The target was an SDR family NAD(P)-dependent oxidoreductase from Actinomycetota.

Target sequence: MNAIETEYEVDVTVAMQTNGCGRPSASPVRQDAVAIVTGGSVGAGREIARELARWDWAIVVVYLEHQRTIEATVAEILAAEGKIVAVRADLADDLDVRRLFRESGAAFGGVDVVVHTTAESPSLLYQYAAHHVRPLGLIVSVAPADRVTPGVAHHLRERGISAGSASPEGVLAFLNKWRQHVC

Starting minibinder sequence: SIELALKAIKRMGKEKPKKDFRFFSENPRLLKWYKRKLDEYLEENPEKKEIFKEPKKVMEKLLSN

Backbone model:
């Protein structure tokens, strides 16, 4: 059942192997990453955002509905001295996705990781991430998604941005391995 | 609205926990981001200006250093 059934199948394991340097402390580059997490108001997205904040990552949680729930999550994380902002964005709206990346840059200076946790199409999100995610960054989706266009896929490869998919339950384990083994 | 996040920021300075001041002084982009959001919120909700007067002054002082 846990077979990856996404349209955006990229071999993240190979990318991690080619970036592995065999050093005992091969994770310092990613100890303080900036991550966008979609679906941050409930479910897997909220839990992922909470754990990434505990890793001392800077978090941009994306929501469209459930404003009270997202506000409570942000307040909880800020009270624990976590670095977080919330951005309301409709992922089907080009101006909203453009603003999402602008706000992420304003809050934290850039974006290293995008975690897409909802069933909505990530097409616009991937288009903007290809230009705004830092080199050697990561894009992970938990939902079946539209195929990445050849142009976007080419741009991701040129910047060394890995793209892959994981079950909602596997995202944190995947991110933890990524942050520890990539030089 | 981001009322709960603004309420967490509102405690900054009034309760004077040294942790809150240190956290934001170490994260000036984040502080600037929240300050802009507070200003936008108060433009749309002028009746709330008195509630946030003190934390706004604290944020401005931290940003001016």
């Amino acid at each position: 059942m846990n077979a990856i059934e996404t349209e955006y199948e990229v071999d993240v394991t190979v990318a991690m192997q080619t970036n592995g340097c065999g050093r005992p402390s091969a994770s310092p580059v990613r100890q303080d990453a900036v991550a966008i997490v979609t679906g941050g108001s409930v479910g897997a997205g909220r839990e992922i955002a909470r754990e990434l904040a505990r890793w001392d990552w800077a978090i941009v949680v994306v929501y469209l509905e459930h404003q009270r729930t997202i506000e409570a999550t942000v307040a909880e994380i800020l009270a624990a001295e976590g670095k977080i902002v919330a951005v309301r964005a409709d992922l089907a709206d080009d101006l909203d996705v453009r603003r999402l990346f602008r706000e992420s840059g304003a809050a934290f200076g850039g974006v290293d990781v995008v975690v897409h946790t909802t069933a909505e199409s990530p097409s616009l999100l991937y288009q903007y991430a290809a230009h705004h995610v830092r080199p050697l960054g990561l894009i992970v989706s938990v939902a079946p998604a539209d195929r990445v266009t050849p142009g976007v896929a080419h741009h991701l490869r040129e910047r060394g941005i890995s793209a892959g998919s994981a079950s909602p339950e596997g995202v944190l384990a995947f991110l933890n391995k990524w942050r520890q083994h990539v030089c | 609205s981001i009322e709960l996040a603004l309420k967490a920021i509102k405690r900054m300075g009034k309760e004077k926990p040294k942790k809150d001041f240190r956290f934001f002084s170490e994260n000036p982009r984040l502080l600037k981001w929240y300050k802009r959001k507070l200003d936008e919120y108060l433009e749309e909700n002028p009746e709330k200006k008195e509630i946030f007067k003190e934390p706004k002054k604290v944020m401005e002082k931290l940003l001016s250093n």

All structures and binding effects described here were computed, and none were measured.

The first mutant had asparagine in place of Arg29, phenylalanine in place of Leu30 and tyrosine in place of Trp33, all in binder helix 3. The old residues had covered target Lys83, Val85 and Ala106 through Gly109, with Trp33 hydrogen bonding to target Glu103. Together, the mutations appeared to compromise predicted binding severely. No reliable complex emerged, and no single mutation could be blamed.

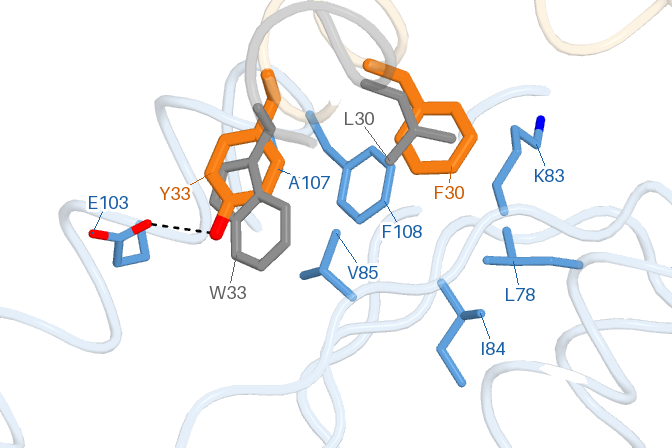
Tyrosine in place of Trp33 and phenylalanine in place of Leu30 near target Val85 and Phe108, with old side chains gray, new ones orange and target residues blue. In every panel, a dashed line is a polar contact in that particular model; the discussion ignores those that don't recur across predictions.

The next mutant had valine in place of Ala8, a helix 1 residue with no lasting target contact. With valine present, the binder's modelled hold tightened. Val8 packed against target Ala75, Leu78 and Ala79, probably burying a nonpolar patch that alanine could not reach. Binder Lys19 also gained a salt bridge to target Glu81. This mutant became the parent sequence.

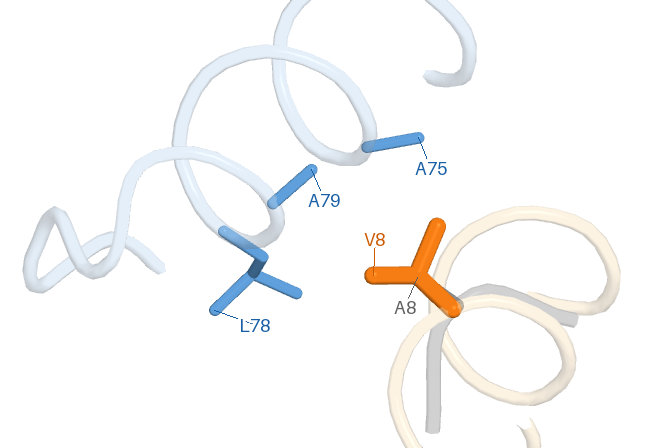
Valine in place of Ala8, with target Ala75, Leu78 and Ala79.

Tyrosine went in place of Ala5, which had grazed target Val74 and Leu78 from helix 1. When it entered the parent sequence, predicted binding declined. Tyr5 touched target Ala86 and hydrogen bonded to its backbone, but binder Val8 lost target Ala75 and Ala79. The bulky ring may have shifted the helix off that patch.

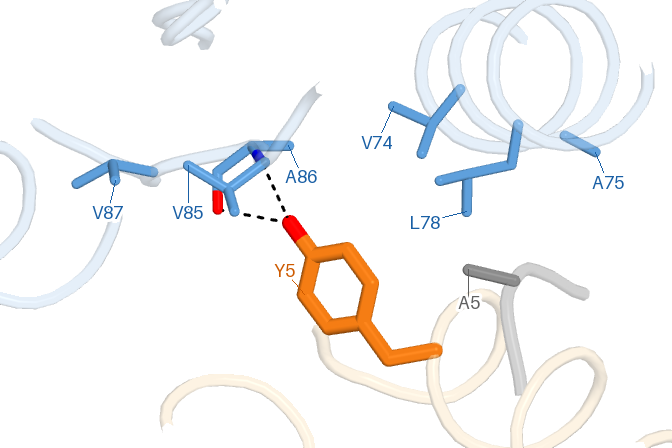
Tyrosine in place of Ala5, with target Val74, Leu78 and Ala86.

Phenylalanine in place of Leu30 was then tried alone. The leucine had rested against target Lys83 and Phe108, sharing a backbone hydrogen bond with Ala107. In the calculations, the mutation appeared to compromise binding badly. The binder found no clear position, perhaps because the ring crowded its surroundings in this sequence.

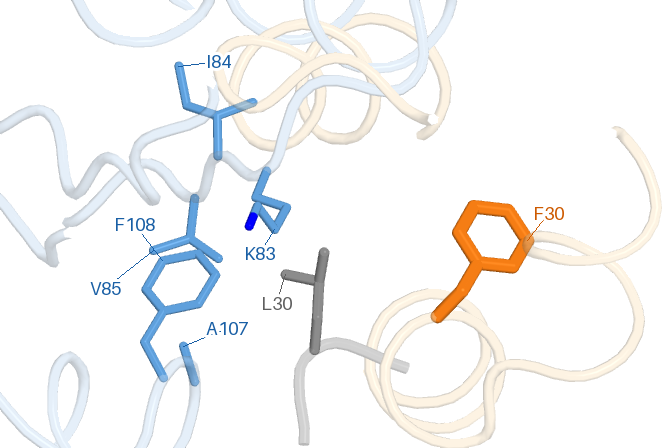
Phenylalanine in place of Leu30, overlaid on the parent pose near target Lys83 and Phe108.

Another mutant had arginine in place of Tyr34, which had lain against target Leu78 and Val85 from helix 3 and hydrogen bonded to the Ile84 backbone. With arginine there, the predicted hold loosened sharply. New contacts could not be assigned, but a flexible, charged side chain was probably a poor substitute for a ring on this nonpolar surface.

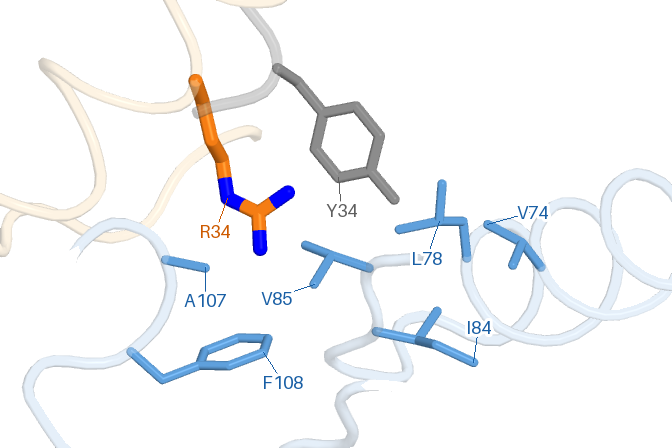
Arginine in place of Tyr34, overlaid near target Leu78, Ile84 and Val85.

Phenylalanine in place of Leu30 and tyrosine in place of Trp33 were next combined with leucine in place of Pro55. Leu30 had touched target Lys83, Ala107 and Phe108, and Trp33 target Val85, Glu103, Ala106 and Ala107. Pro55, in helix 4, had made no regular contact. When all three entered the parent sequence, computed binding improved.

Phe30 kept the leucine's contacts and added target Val85, while Tyr33 retained the hydrogen bond to target Glu103 and also packed against it. Leu55 stayed out of the interface, and binder Met12 gained contact with target Leu78. The smaller ring at position 33 may have made room for Phe30, but that pair had also been in the first mutant, so the rest of the sequence evidently mattered. All three mutations joined Val8 in the new parent sequence.

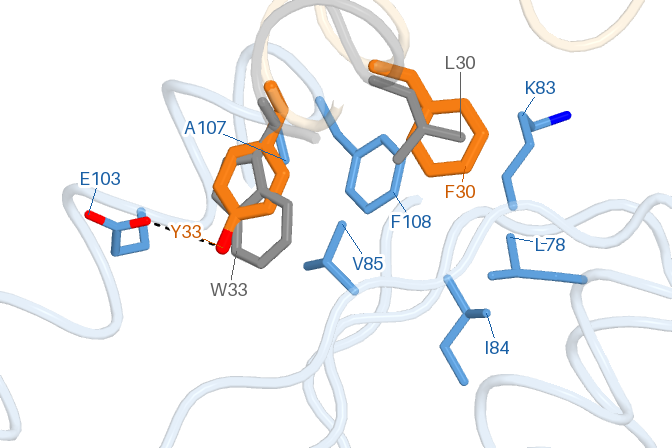
Tyrosine in place of Trp33 and phenylalanine in place of Leu30, with target Val85, Glu103 and Phe108.

The following mutant had arginine in place of Lys7, leucine in place of Phe23 and asparagine in place of Arg29. Lys7 had lacked a steady partner, Phe23 in helix 2 had brushed target Leu78, Glu81 and Gly82, and Arg29 had leaned on target Phe108 and Gly109. The set appeared to weaken predicted binding greatly. No dependable structure showed why, though lost packing at positions 23 and 29 was a possibility.

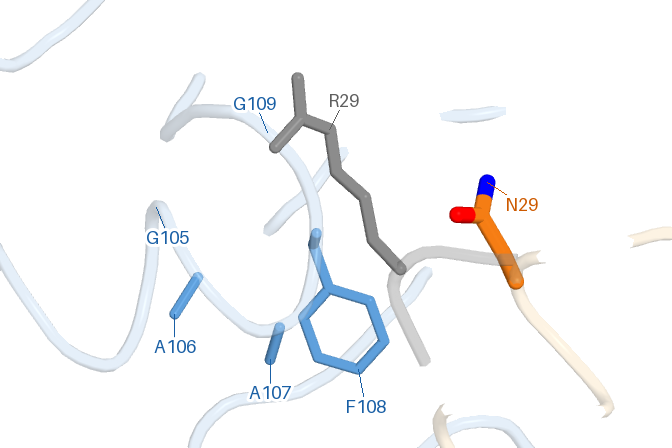
Asparagine in place of Arg29, overlaid near target Phe108 and Gly109.

Lysine went in place of Leu4, which had sat against target Glu71 and Ala75 from helix 1. With lysine present, the modelled hold became far looser, and the binder's placement was uncertain. The nearby glutamate might have offered a salt bridge, but leucine's branched, nonpolar packing seemed to matter more.

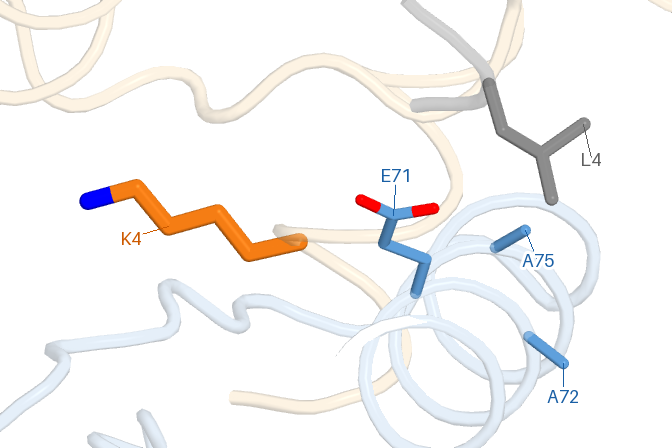
Lysine in place of Leu4, overlaid near target Glu71, Ala72 and Ala75.

Tyrosine in place of Ala5 was combined with leucine in place of Phe23 and asparagine in place of Arg29. Ala5 and Phe23 had made light contacts around target Leu78, while Arg29 had met target Phe108 and Gly109. On their introduction, predicted binding declined steeply. No trustworthy interface formed, although crowding by Tyr5 could have contributed.

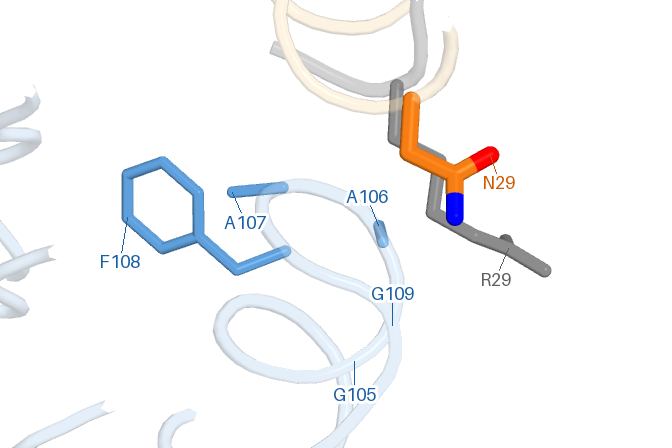
Asparagine in place of Arg29, with target Gly105 through Gly109.

Next came isoleucine in place of Phe23, phenylalanine in place of Arg29 and histidine in place of Lys37. The old residues had, respectively, skimmed the target around Glu81, lain on Phe108 and Gly109, and just reached Glu103. According to the calculations, binding suffered heavily. Without a settled complex, the change in side-chain shapes could not be separated from the loss of positive charge.

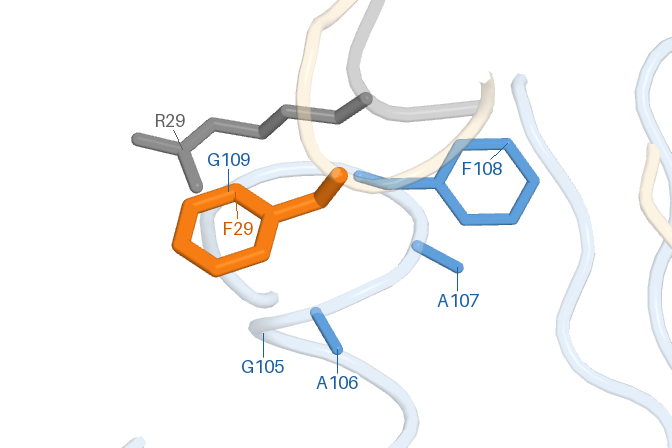
Phenylalanine in place of Arg29, overlaid near target Phe108 and Gly109.

A further mutant had valine in place of Phe23, alanine in place of Arg29 and glutamine in place of Tyr33. Phe23 had bordered target Gly82, Arg29 had covered target Phe108 and Gly109, and Tyr33 had engaged target Val85, Glu103, Ala106 and Ala107. With these mutations, the expected hold loosened drastically. No definite pose emerged, plausibly because three smaller side chains removed too much packing surface.

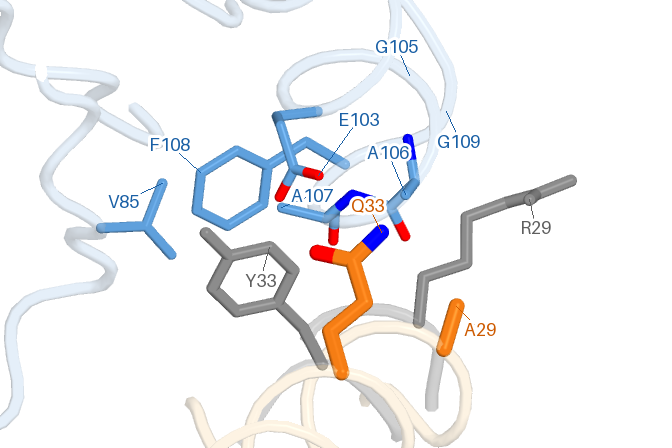
Glutamine in place of Tyr33 and alanine in place of Arg29, overlaid near target Val85, Glu103 and Phe108.

Aspartate went in place of Asn27, which had touched target Lys83 from the loop before helix 3. When it entered the parent sequence, computed binding fell sharply. The complex was too uncertain to support a salt bridge with the lysine. A charge may have been costly to bury where a neutral amide had fitted.

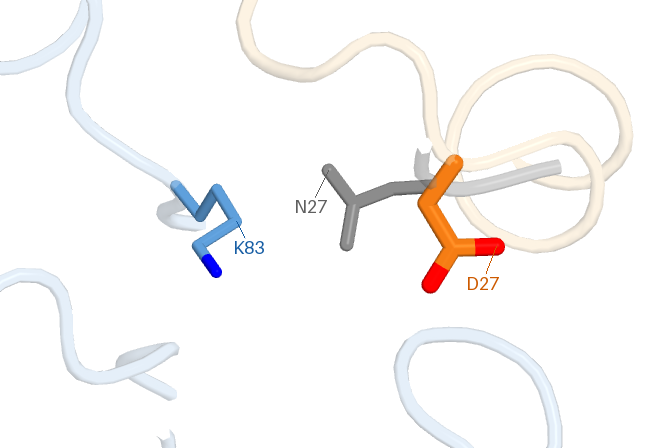
Aspartate in place of Asn27, with target Lys83.

Serine in place of Ala5 came with serine in place of Asn27 and isoleucine in place of Phe30. On the target, the alanine had grazed Val74 and Leu78, the asparagine had met Lys83, and the ring had covered Lys83, Val85 and Phe108. The combination appeared highly damaging to predicted binding. Contacts were unresolved, and loss of the broad aromatic surface was only one candidate cause.

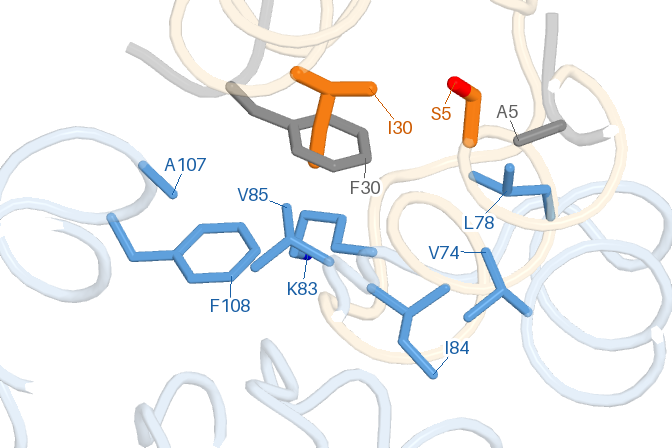
Isoleucine in place of Phe30 and serine in place of Ala5, overlaid near target Val74, Val85 and Phe108.

Another mutant carried histidine in place of Leu4, proline in place of Val8 and aspartate in place of Lys16. The first two positions had lined the target helix between Glu71 and Ala79, and Lys16, in a loop, had formed a salt bridge with target Glu81. With all three present, the modelled hold slackened greatly, leaving no reliable pose. Proline could have distorted helix 1, and aspartate could have repelled the former salt-bridge partner.

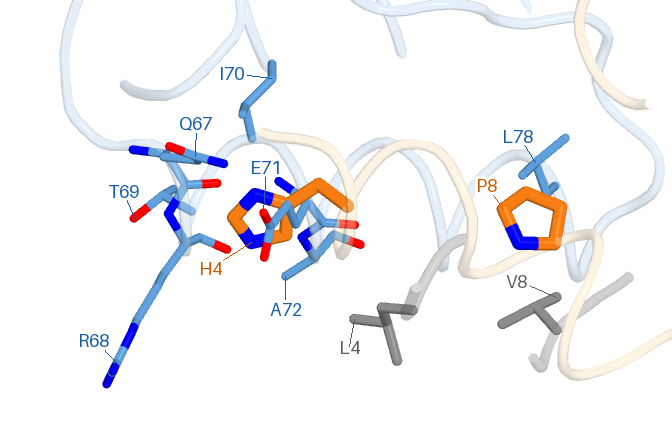
Histidine in place of Leu4 and proline in place of Val8, overlaid near target Glu71, Ala72 and Leu78.

Asparagine in place of Arg29 was then tested alone, at the contact with target Phe108 and Gly109. On its introduction, predicted binding declined. Asn29 only skimmed target Ala106 through Gly109, and binder Tyr33 lost its hydrogen bond to target Glu103 and its packing against Ala106. The long arginine probably helped seat helix 3, which might partly explain the earlier mutants containing Asn29.

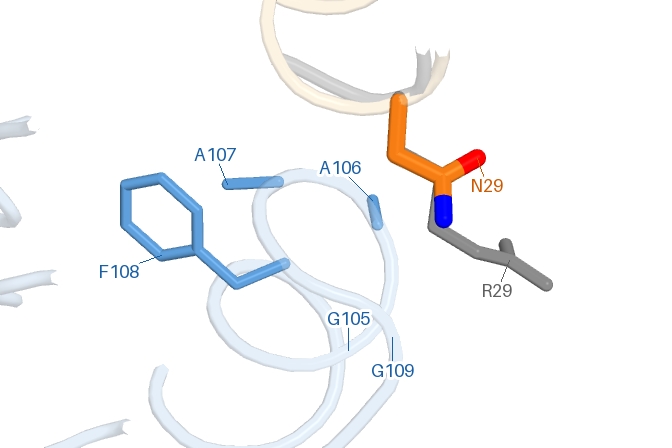
Asparagine in place of Arg29, with target Ala106 through Gly109.

Glutamate in place of Asn27 was combined with phenylalanine in place of Arg29 and lysine in place of Arg36. Asn27 had contacted target Lys83, Arg29 had contacted target Phe108 and Gly109, and Arg36 had formed a salt bridge with target Glu103. These mutations appeared to compromise computed binding severely. No clear interface identified the cause, though an acid at position 27 was again a suspect.

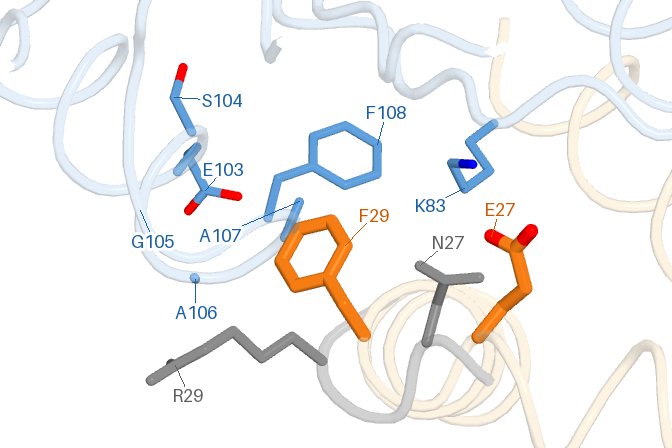
Phenylalanine in place of Arg29 and glutamate in place of Asn27, overlaid near target Lys83 and Phe108.

Tyrosine in place of Ala5 was tried alone in the current parent sequence, where the alanine still lightly touched target Val74 and Leu78. With tyrosine present, the predicted hold loosened greatly. Tyr5 packed against target Glu71, Val74 and Leu78, so the contacts did not explain the drop. The site may simply have been too tight for a ring.

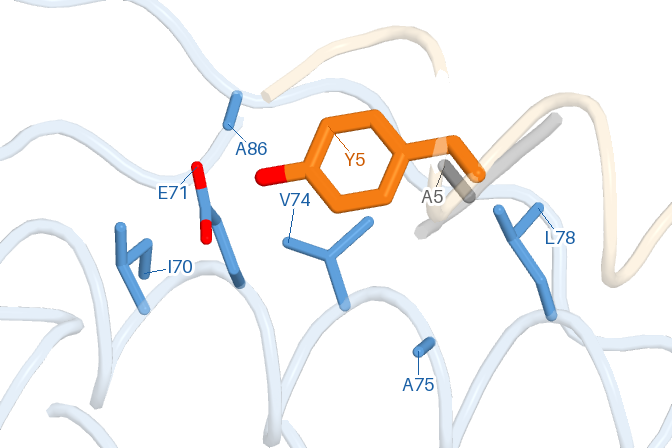
Tyrosine in place of Ala5, with target Glu71, Val74 and Leu78.

The best design overall had valine in place of Ala8, phenylalanine in place of Leu30, tyrosine in place of Trp33 and leucine in place of Pro55. It was predicted to bind better than the starting design, with a confidently modelled interface.

Final sequence: SIELALKVIKRMGKEKPKKDFRFFSENPRFLKYYKRKLDEYLEENPEKKEIFKELKKVMEKLLSN

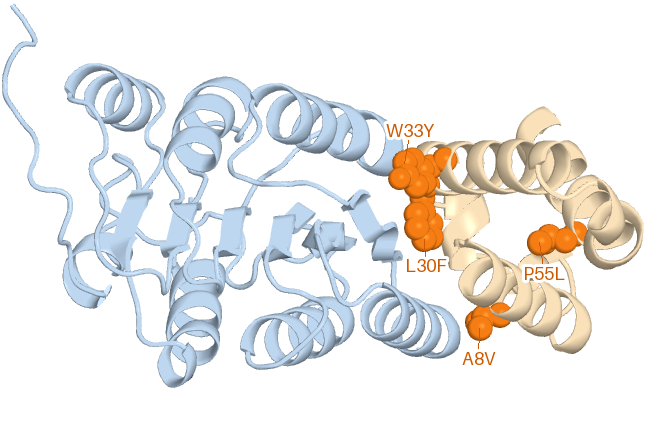
The final complex, with the target pale blue, the binder pale orange and the mutated side chains as orange spheres.

For this target, the predictions favored nonpolar side chains along binder helix 1, where Leu4, Val8, Ile9 and Met12 covered the patch around target Ala75 and Leu78, with a small alanine at position 5. In helix 3, they favored the aromatic trio Phe30, Tyr33 and Tyr34 around target Val85, with the tyrosines hydrogen bonding to target Glu103 and the Ile84 backbone. Phe30 was favored only in a sequence that also carried Val8, Tyr33 and Leu55. At the edges, the preferred binder kept neutral Asn27 against target Lys83, long Arg29 against target Phe108 and Gly109, and Lys16 and Arg36 paired with target Glu81 and Glu103, respectively. The single mutants argued against tyrosine at binder position 5, shortening Arg29 to asparagine, and placing lysine at position 4, aspartate at 27 or arginine at 34.